User: What surface of the target, integrin alpha-X, does this nanobody cover?

Target sequence: MKKINFFPRTKSEAMEIANEYIASKDGLAYDMDMSVDEAKANAKIVCKNLTLTVTCDGESPLKLYYKYED

Starting nanobody: QVQLVESGGGLVQAGGSLRLACIASGRTSGINEVAWFRQAPGKEREFVAAIEWSGGNTYYGESVKGRFTISRDNAKNTVYLQMNRLKPEDTAVYFCAAEKYDEESGNPYSAVVFWGQGTQVTVSS

Here is the predicted structure of the unmutated complex.
């Protein structure tokens, strides 16, 4: 099991973390109580104001606060 | 669970210095990293500086590198931001944020970020 870094250095690192969170059975799927396939189909990533947000079904279970645009 | 309070803000002339403090209280075990961000009216939030709780690695935004220093007091739950050679463009509300892991949760993605209420820094010419 991998602990998330909520202050990644760059937007690219934040995206990498978000994608892993969406793909993991212990990530978005677990937080939303759905299958991994459902989580992948319904997840959206929004990057704004040095913040990456993963949304799913109107919820925002993950927010990452990156330091730099790249 | 964790309360962060910023202090040390105020009005200072260009070229001056200020030291901000981010004081953590409550259930502070498990804090992993503390970061400072700032936001001026009508602008997007900007990363200022961060310090890792273990190992003490520090990171700085390009606009403040060489002028600002982030540090931590090992005897207190306090992170400092020393701001030197202040410029009018440093005027903003400064926020600290702490990343904390909840070791009692069974979910490896269960960390949270706590934010302070912010402290105003105003640099006059």
């Amino acid at each position: 099991m991998k602990k998330i870094n909520f202050f990644p250095r760059t937007k690219s690192e934040a995206m990498e973390i978000a994608n892993e969170y969406i793909a993991s059975k212990d990530g978005l799927a677990y937080d939303m109580d759905m299958s991994v396939d459902e989580a992948k189909a319904n997840a959206k990533i929004v990057c704004k104001n040095l913040t990456l947000t993963v949304t799913c079904d109107g919820e925002s279970p993950l927010k990452l606060y990156y330091k730099y645009e790249d | 669970q964790v309360q962060l309070v910023e202090s040390g803000g105020g009005l200072v002339q260009a070229g001056g210095s200020l030291r901000l403090a981010c004081i953590a209280s409550g259930r502070t075990s498990g804090i992993n990293e503390v970061a400072w961000f700032r936001q001026a009216p009508g602008k997007e939030r900007e990363f200022v500086a961060a310090i890792e709780w273990s190992g003490g690695n520090t990171y700085y935004g390009e606009s403040v590198k060489g002028r600002f220093t982030i540090s931590r007091d090992n005897a207190k739950n306090t992170v400092y931001l020393q701001m030197n050679r202040l410029k009018p463009e440093d005027t903003a509300v400064y926020f600290c944020a702490a990343e904390k892991y909840d070791e009692e949760s069974g979910n490896p993605y269960s960390a949270v970020v706590f934010w302070g209420q912010g402290t105003q820094v105003t640099v006059s010419s």

Advisor: Mostly loops: the target's N-terminal stretch around F6 and F7, a patch from Y21 to D31, N49 and T51, and the C-terminal Y65, K67 and Y68. All structures and outcomes here are computed, and no affinity is measured. Numbering is sequential along each chain, without an antibody scheme.

User: The binder takes A35→S, P108→G and V113→I. A35 rests on target F7, P108 grazes the target's N-terminus and D26, and V113 meets target F6, F7 and Y65. Is predicted binding weaker or stronger?

Advisor: Weaker, most likely, so the starting design remains the incumbent, the best so far. The mutant has no reliable pose. Added polarity, a looser loop or crowding could each be responsible.

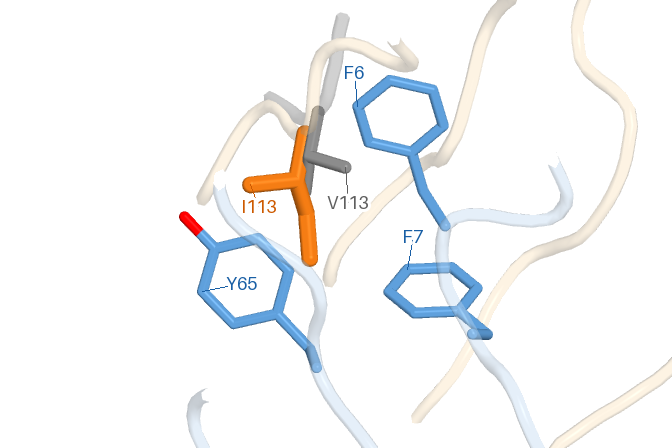
V113→I overlaid on the earlier pose near target F6, F7 and Y65, with the old side chain gray, the new orange and target residues blue. In every panel, a dashed line is a polar contact in that particular model; the text counts only contacts that most of the models share.

User: In the binder's CDR3, N107 touches target Y30 and hydrogen-bonds to target D31. Is N107→L expected to make it less effective?

Advisor: No, it is predicted to be about equally effective, and the incumbent stays. Leucine keeps Y30 but cannot form the hydrogen bond, which therefore seems dispensable. Binder Y109 also loses target S24.

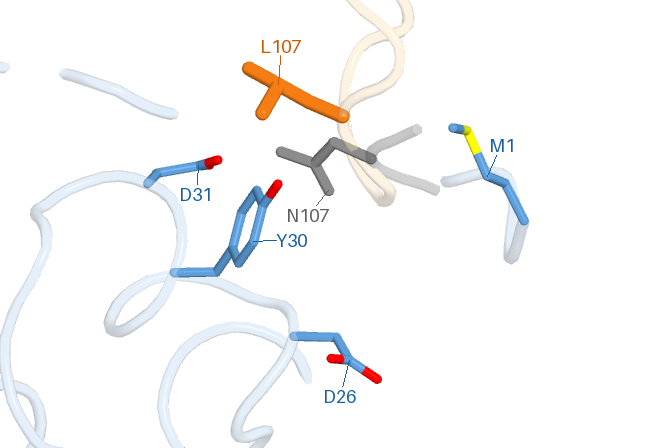
N107→L with target M1, D26, Y30 and D31.

User: Binder E33, in CDR1, lies against target F7 and forms a salt bridge with target K67. Does E33→D improve on the incumbent?

Advisor: No, predicted binding declines, and E33 stays. No dependable pose emerges. Aspartate keeps the charge but is one carbon shorter, perhaps too short to span F7 and reach K67.

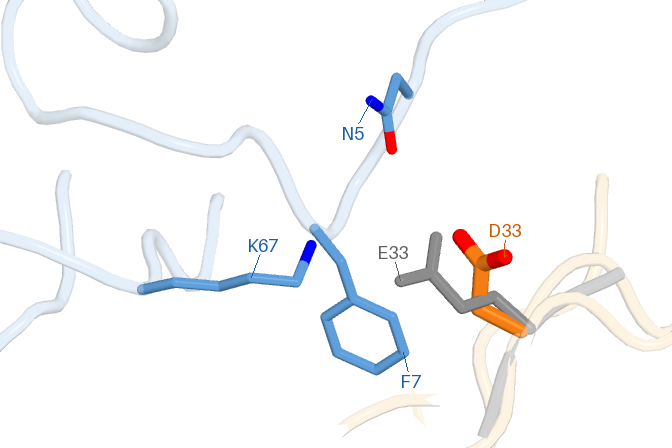
E33→D overlaid on the earlier pose near target N5, F7 and K67.

User: Binder A111 sits against target F6, while V112 has no lasting contact. Which word fits the predicted binding of A111→G with V112→T, stronger or weaker?

Advisor: Much stronger, by prediction, making this the incumbent. G111 and T112 only brush F6, but binder Y101 now packs against it. Removing the alanine methyl may let the loop settle closer, though the threonine could also contribute.

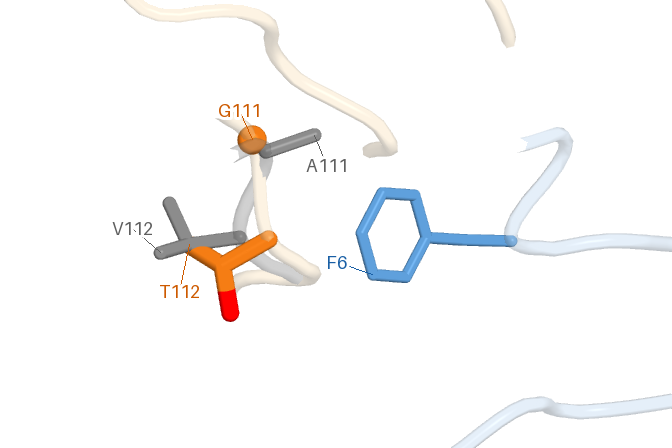
A111→G and V112→T with target F6.

User: Where does a binder with E33→L, A97→W and G106→H stand? E33 holds target F7 and K67, A97 also meets F7, and G106 skims target M1.

Advisor: Far behind the incumbent in predicted binding, with no trustworthy pose. Leucine cannot make the salt bridge and tryptophan may crowd F7, but the substitutions cannot be judged separately.

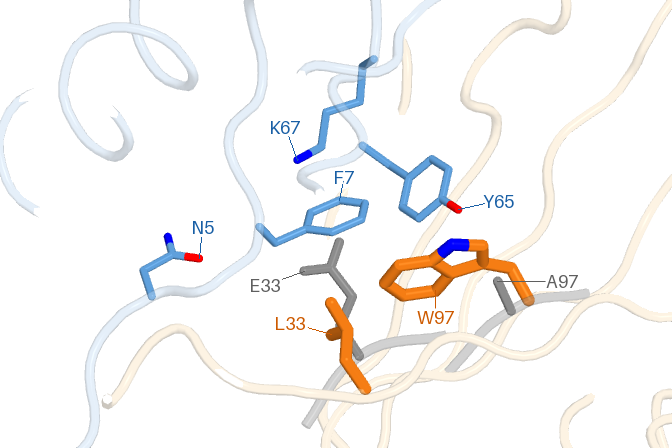
E33→L and A97→W with target N5, F7, Y65 and K67.

User: Binder Y109 spreads across target I4, Y21, S24, D26 and G27, and G111 brushes target F6. Is Y109→G with G111→P predicted to bind more weakly or more strongly?

Advisor: More weakly, the prediction says, so neither is kept. Proline presses on F6, but G109 holds nothing steadily and binder Y101 loses target I4. Both the missing ring and a stiffer backbone are plausible costs.

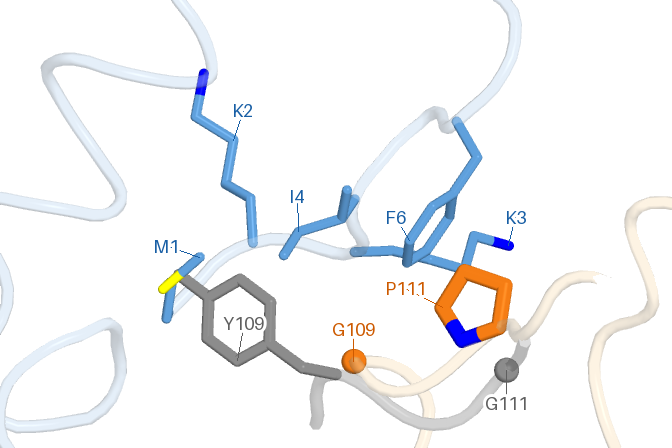
Y109→G and G111→P with target M1, K2, K3, I4 and F6, the old binder overlaid on the new pose.

User: Is G111→L alone, replacing that light touch on target F6, predicted to make the binder less effective?

Advisor: Yes, far less effective in the model, and glycine stays. Leucine packs against F6, but binder Y101 loses its contact with F6 and I4, including a hydrogen bond to the I4 backbone. A side chain here apparently displaces a more useful neighbour.

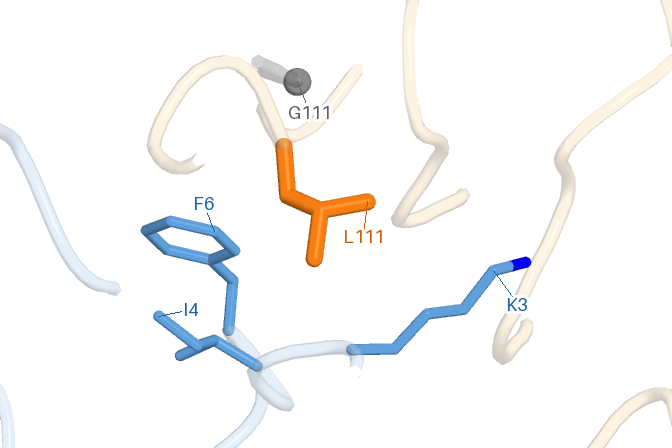
G111→L with target K3, I4 and F6.

User: Binder A35 rests on target F7. Compared with the incumbent, does A35→V improve computed binding?

Advisor: Yes, predicted binding improves, and this mutant takes over. Valine still meets F7, and the binder's framework F37 gains target Y65. The extra methyl groups probably fill space beside the aromatic ring.

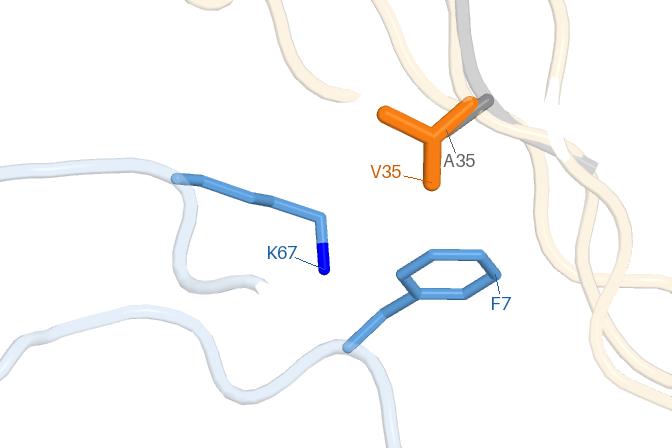
A35→V with target F7 and K67.

User: Is modelled binding stronger or weaker with G106→S, P108→F and V113→S in the binder? G106 has no stable contact, P108 lies on target M1, and V113 sits among target F6, F7 and Y65.

Advisor: Far weaker, as computed, so the incumbent holds. S106 stays unengaged, F108 meets target K2 and D26, and binder E99 gains target N5, but S113 only grazes F7 and Y65. Losing hydrophobic packing among those rings is a likely cost, although no mutant isolates it.

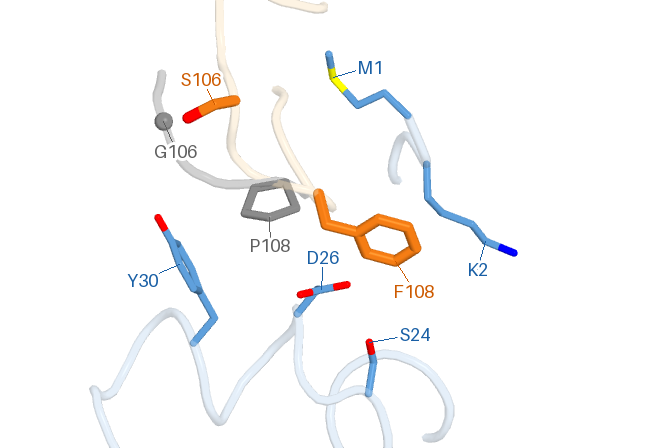
P108→F and G106→S with target M1, K2, S24, D26 and Y30.

User: Binder N107 now only skims target M1, D26 and Y30. Where does N107→S stand?

Advisor: Level with the incumbent in predicted binding, so it is not adopted. Serine just brushes D26, and binder Y109 loses target S24. As with leucine, the result suggests this position contributes little.

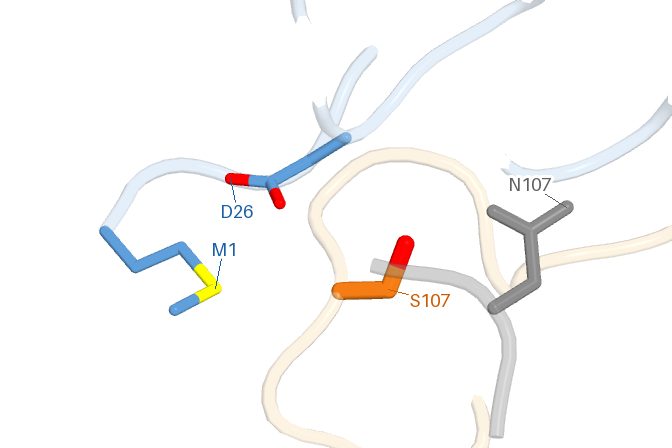
N107→S with target M1 and D26, the old binder overlaid on the new pose.

User: Binder E33 touches target F7 and pairs with K67, while E99 lies against target F6 and F7 and hydrogen-bonds to the F6 backbone. Would E33→K with E99→W weaken or strengthen predicted binding?

Advisor: The prediction is much weaker, with no credible pose, and both glutamates stay. Lysine would bring a like charge to K67, and tryptophan would replace the carboxylate that holds the backbone. Either could be damaging.

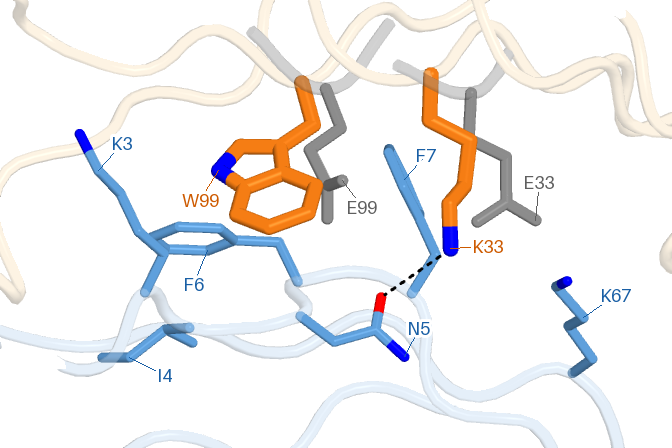
E99→W and E33→K with target K3, I4, N5, F6, F7 and K67.

User: Is E33→T alone, at that same contact with target F7 and K67, predicted to make the binder less effective?

Advisor: Yes, it is expected to be far less effective and is dropped. Threonine keeps F7 but loses the salt bridge, and binder F37 leaves target L50. Together with aspartate, this suggests the position needs both charge and reach.

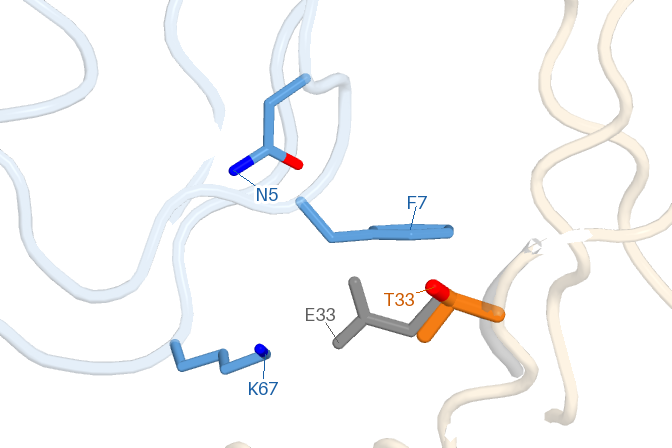
E33→T with target N5, F7 and K67.

User: In CDR2, binder Y59 lightly touches target R9, K67 and Y68, while G111 skims target F6. Does Y59→K with G111→V improve on the incumbent?

Advisor: No, predicted binding falls steeply, and neither is kept. The pose is too uncertain to read. Lysine may be repelled by R9 and K67, and valine may intrude as leucine seems to.

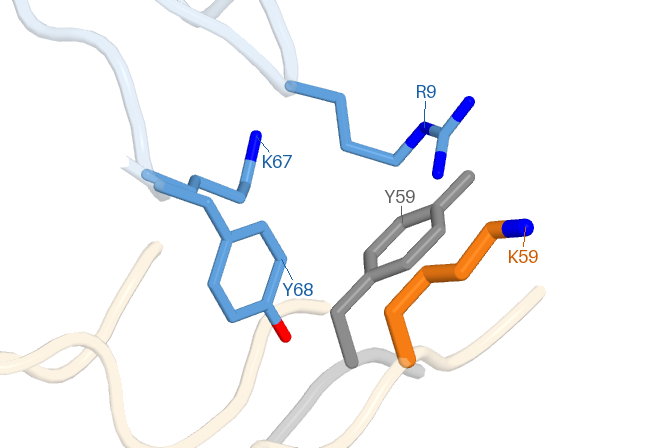
Y59→K with target R9, K67 and Y68.

User: Is the prediction stronger or weaker for E33→M, A98→L and T112→F in the binder? E33 engages target F7 and K67, A98 grazes F7, and T112 grazes target F6.

Advisor: Much weaker by prediction, leaving the incumbent in place. No convincing pose forms. Methionine has length without charge, which might suffice as an explanation, though the other substitutions also add bulk near the phenylalanines.

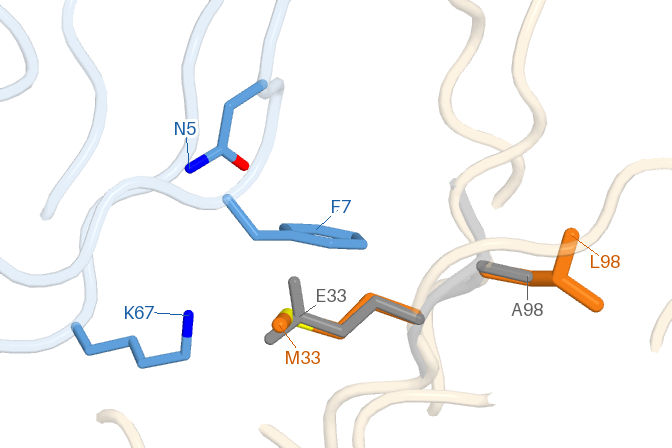
E33→M and A98→L overlaid on the earlier pose near target N5, F7 and K67.

User: Where does the binder stand with N107→S, Y109→L and S110→G? N107 skims target M1, D26 and Y30, Y109 covers target I4, Y21, S24, D26 and G27, and S110 has no persistent contact.

Advisor: Ahead in predicted binding, so it becomes the incumbent. L109 keeps I4 and Y21 and reaches target L62, leaving the more polar stretch. S107 brushes target D31, and G110 stays unengaged. Since N107→S alone is neutral, the gain may come from leucine's hydrophobic fit, glycine's flexibility or the combination.

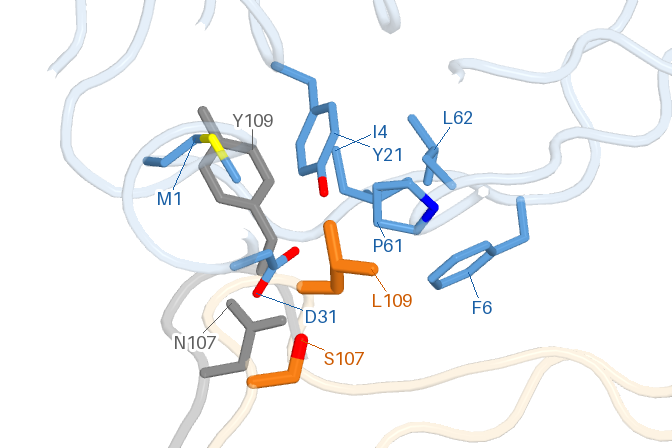
Y109→L and N107→S with target M1, I4, F6, Y21, D31, P61 and L62.

User: Binder L109 sits against target I4, Y21 and L62. Is L109→F expected to bind more weakly or more strongly?

Advisor: More weakly, the model predicts, so leucine stays. Phenylalanine keeps I4 and Y21 but trades L62 for D26 and G27, much like tyrosine, and binder Y101 loses target F6. A branched aliphatic chain seems to fit this patch better than a flat ring.

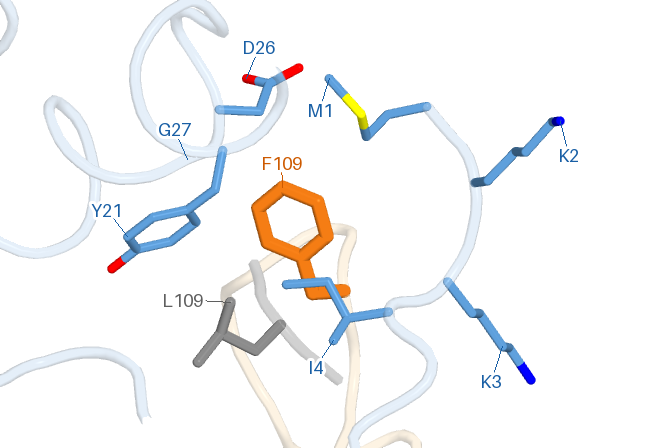
L109→F with target M1, K2, K3, I4, Y21, D26 and G27.

User: Which design is best overall?

Advisor: The one carrying A35→V, N107→S, Y109→L, S110→G, A111→G and V112→T. It is predicted to bind far better than the starting design, with a confidently modelled interface.

Final nanobody: QVQLVESGGGLVQAGGSLRLACIASGRTSGINEVVWFRQAPGKEREFVAAIEWSGGNTYYGESVKGRFTISRDNAKNTVYLQMNRLKPEDTAVYFCAAEKYDEESGSPLGGTVFWGQGTQVTVSS

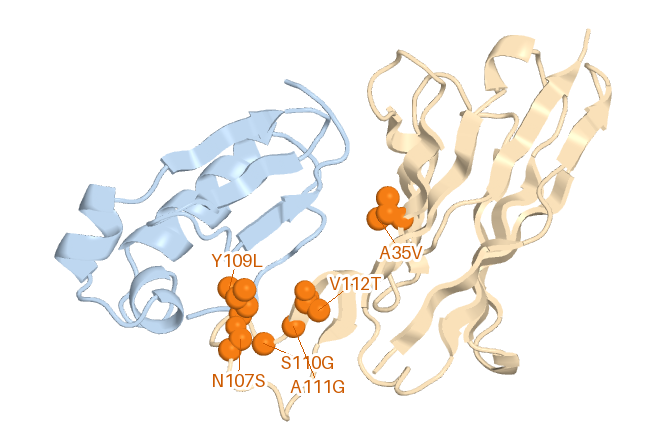
The final complex, with the target pale blue, the binder pale orange and side chains that differ from the start as orange spheres.

User: What does this target want from a binder?

Advisor: The predictions favor close, modestly sized hydrophobic packing around target F6, F7 and Y65, supplied by binder V35, A97 and V113, with F37 and W115 against Y65. They favor glutamate at binder position 33 to reach target K67, leucine at 109 for target I4, Y21 and L62, and glycine at 111, apparently to leave room for Y101.

The modelled interface also rests on hydrogen bonds from binder E99 and Y101 to the target's F6 and I4 backbone, from binder R45 to target N49 and T51, and from binder Y60 to target Y68, though none of these residues is varied alone. Binder position 107 tolerates both leucine and serine. The predictions argue against shortening or neutralizing E33, putting bulk at 111, or replacing L109 with phenylalanine. Mutants that put serine at 113, tryptophan at 97 or 99, or lysine at 59 also fare poorly, but only alongside other substitutions.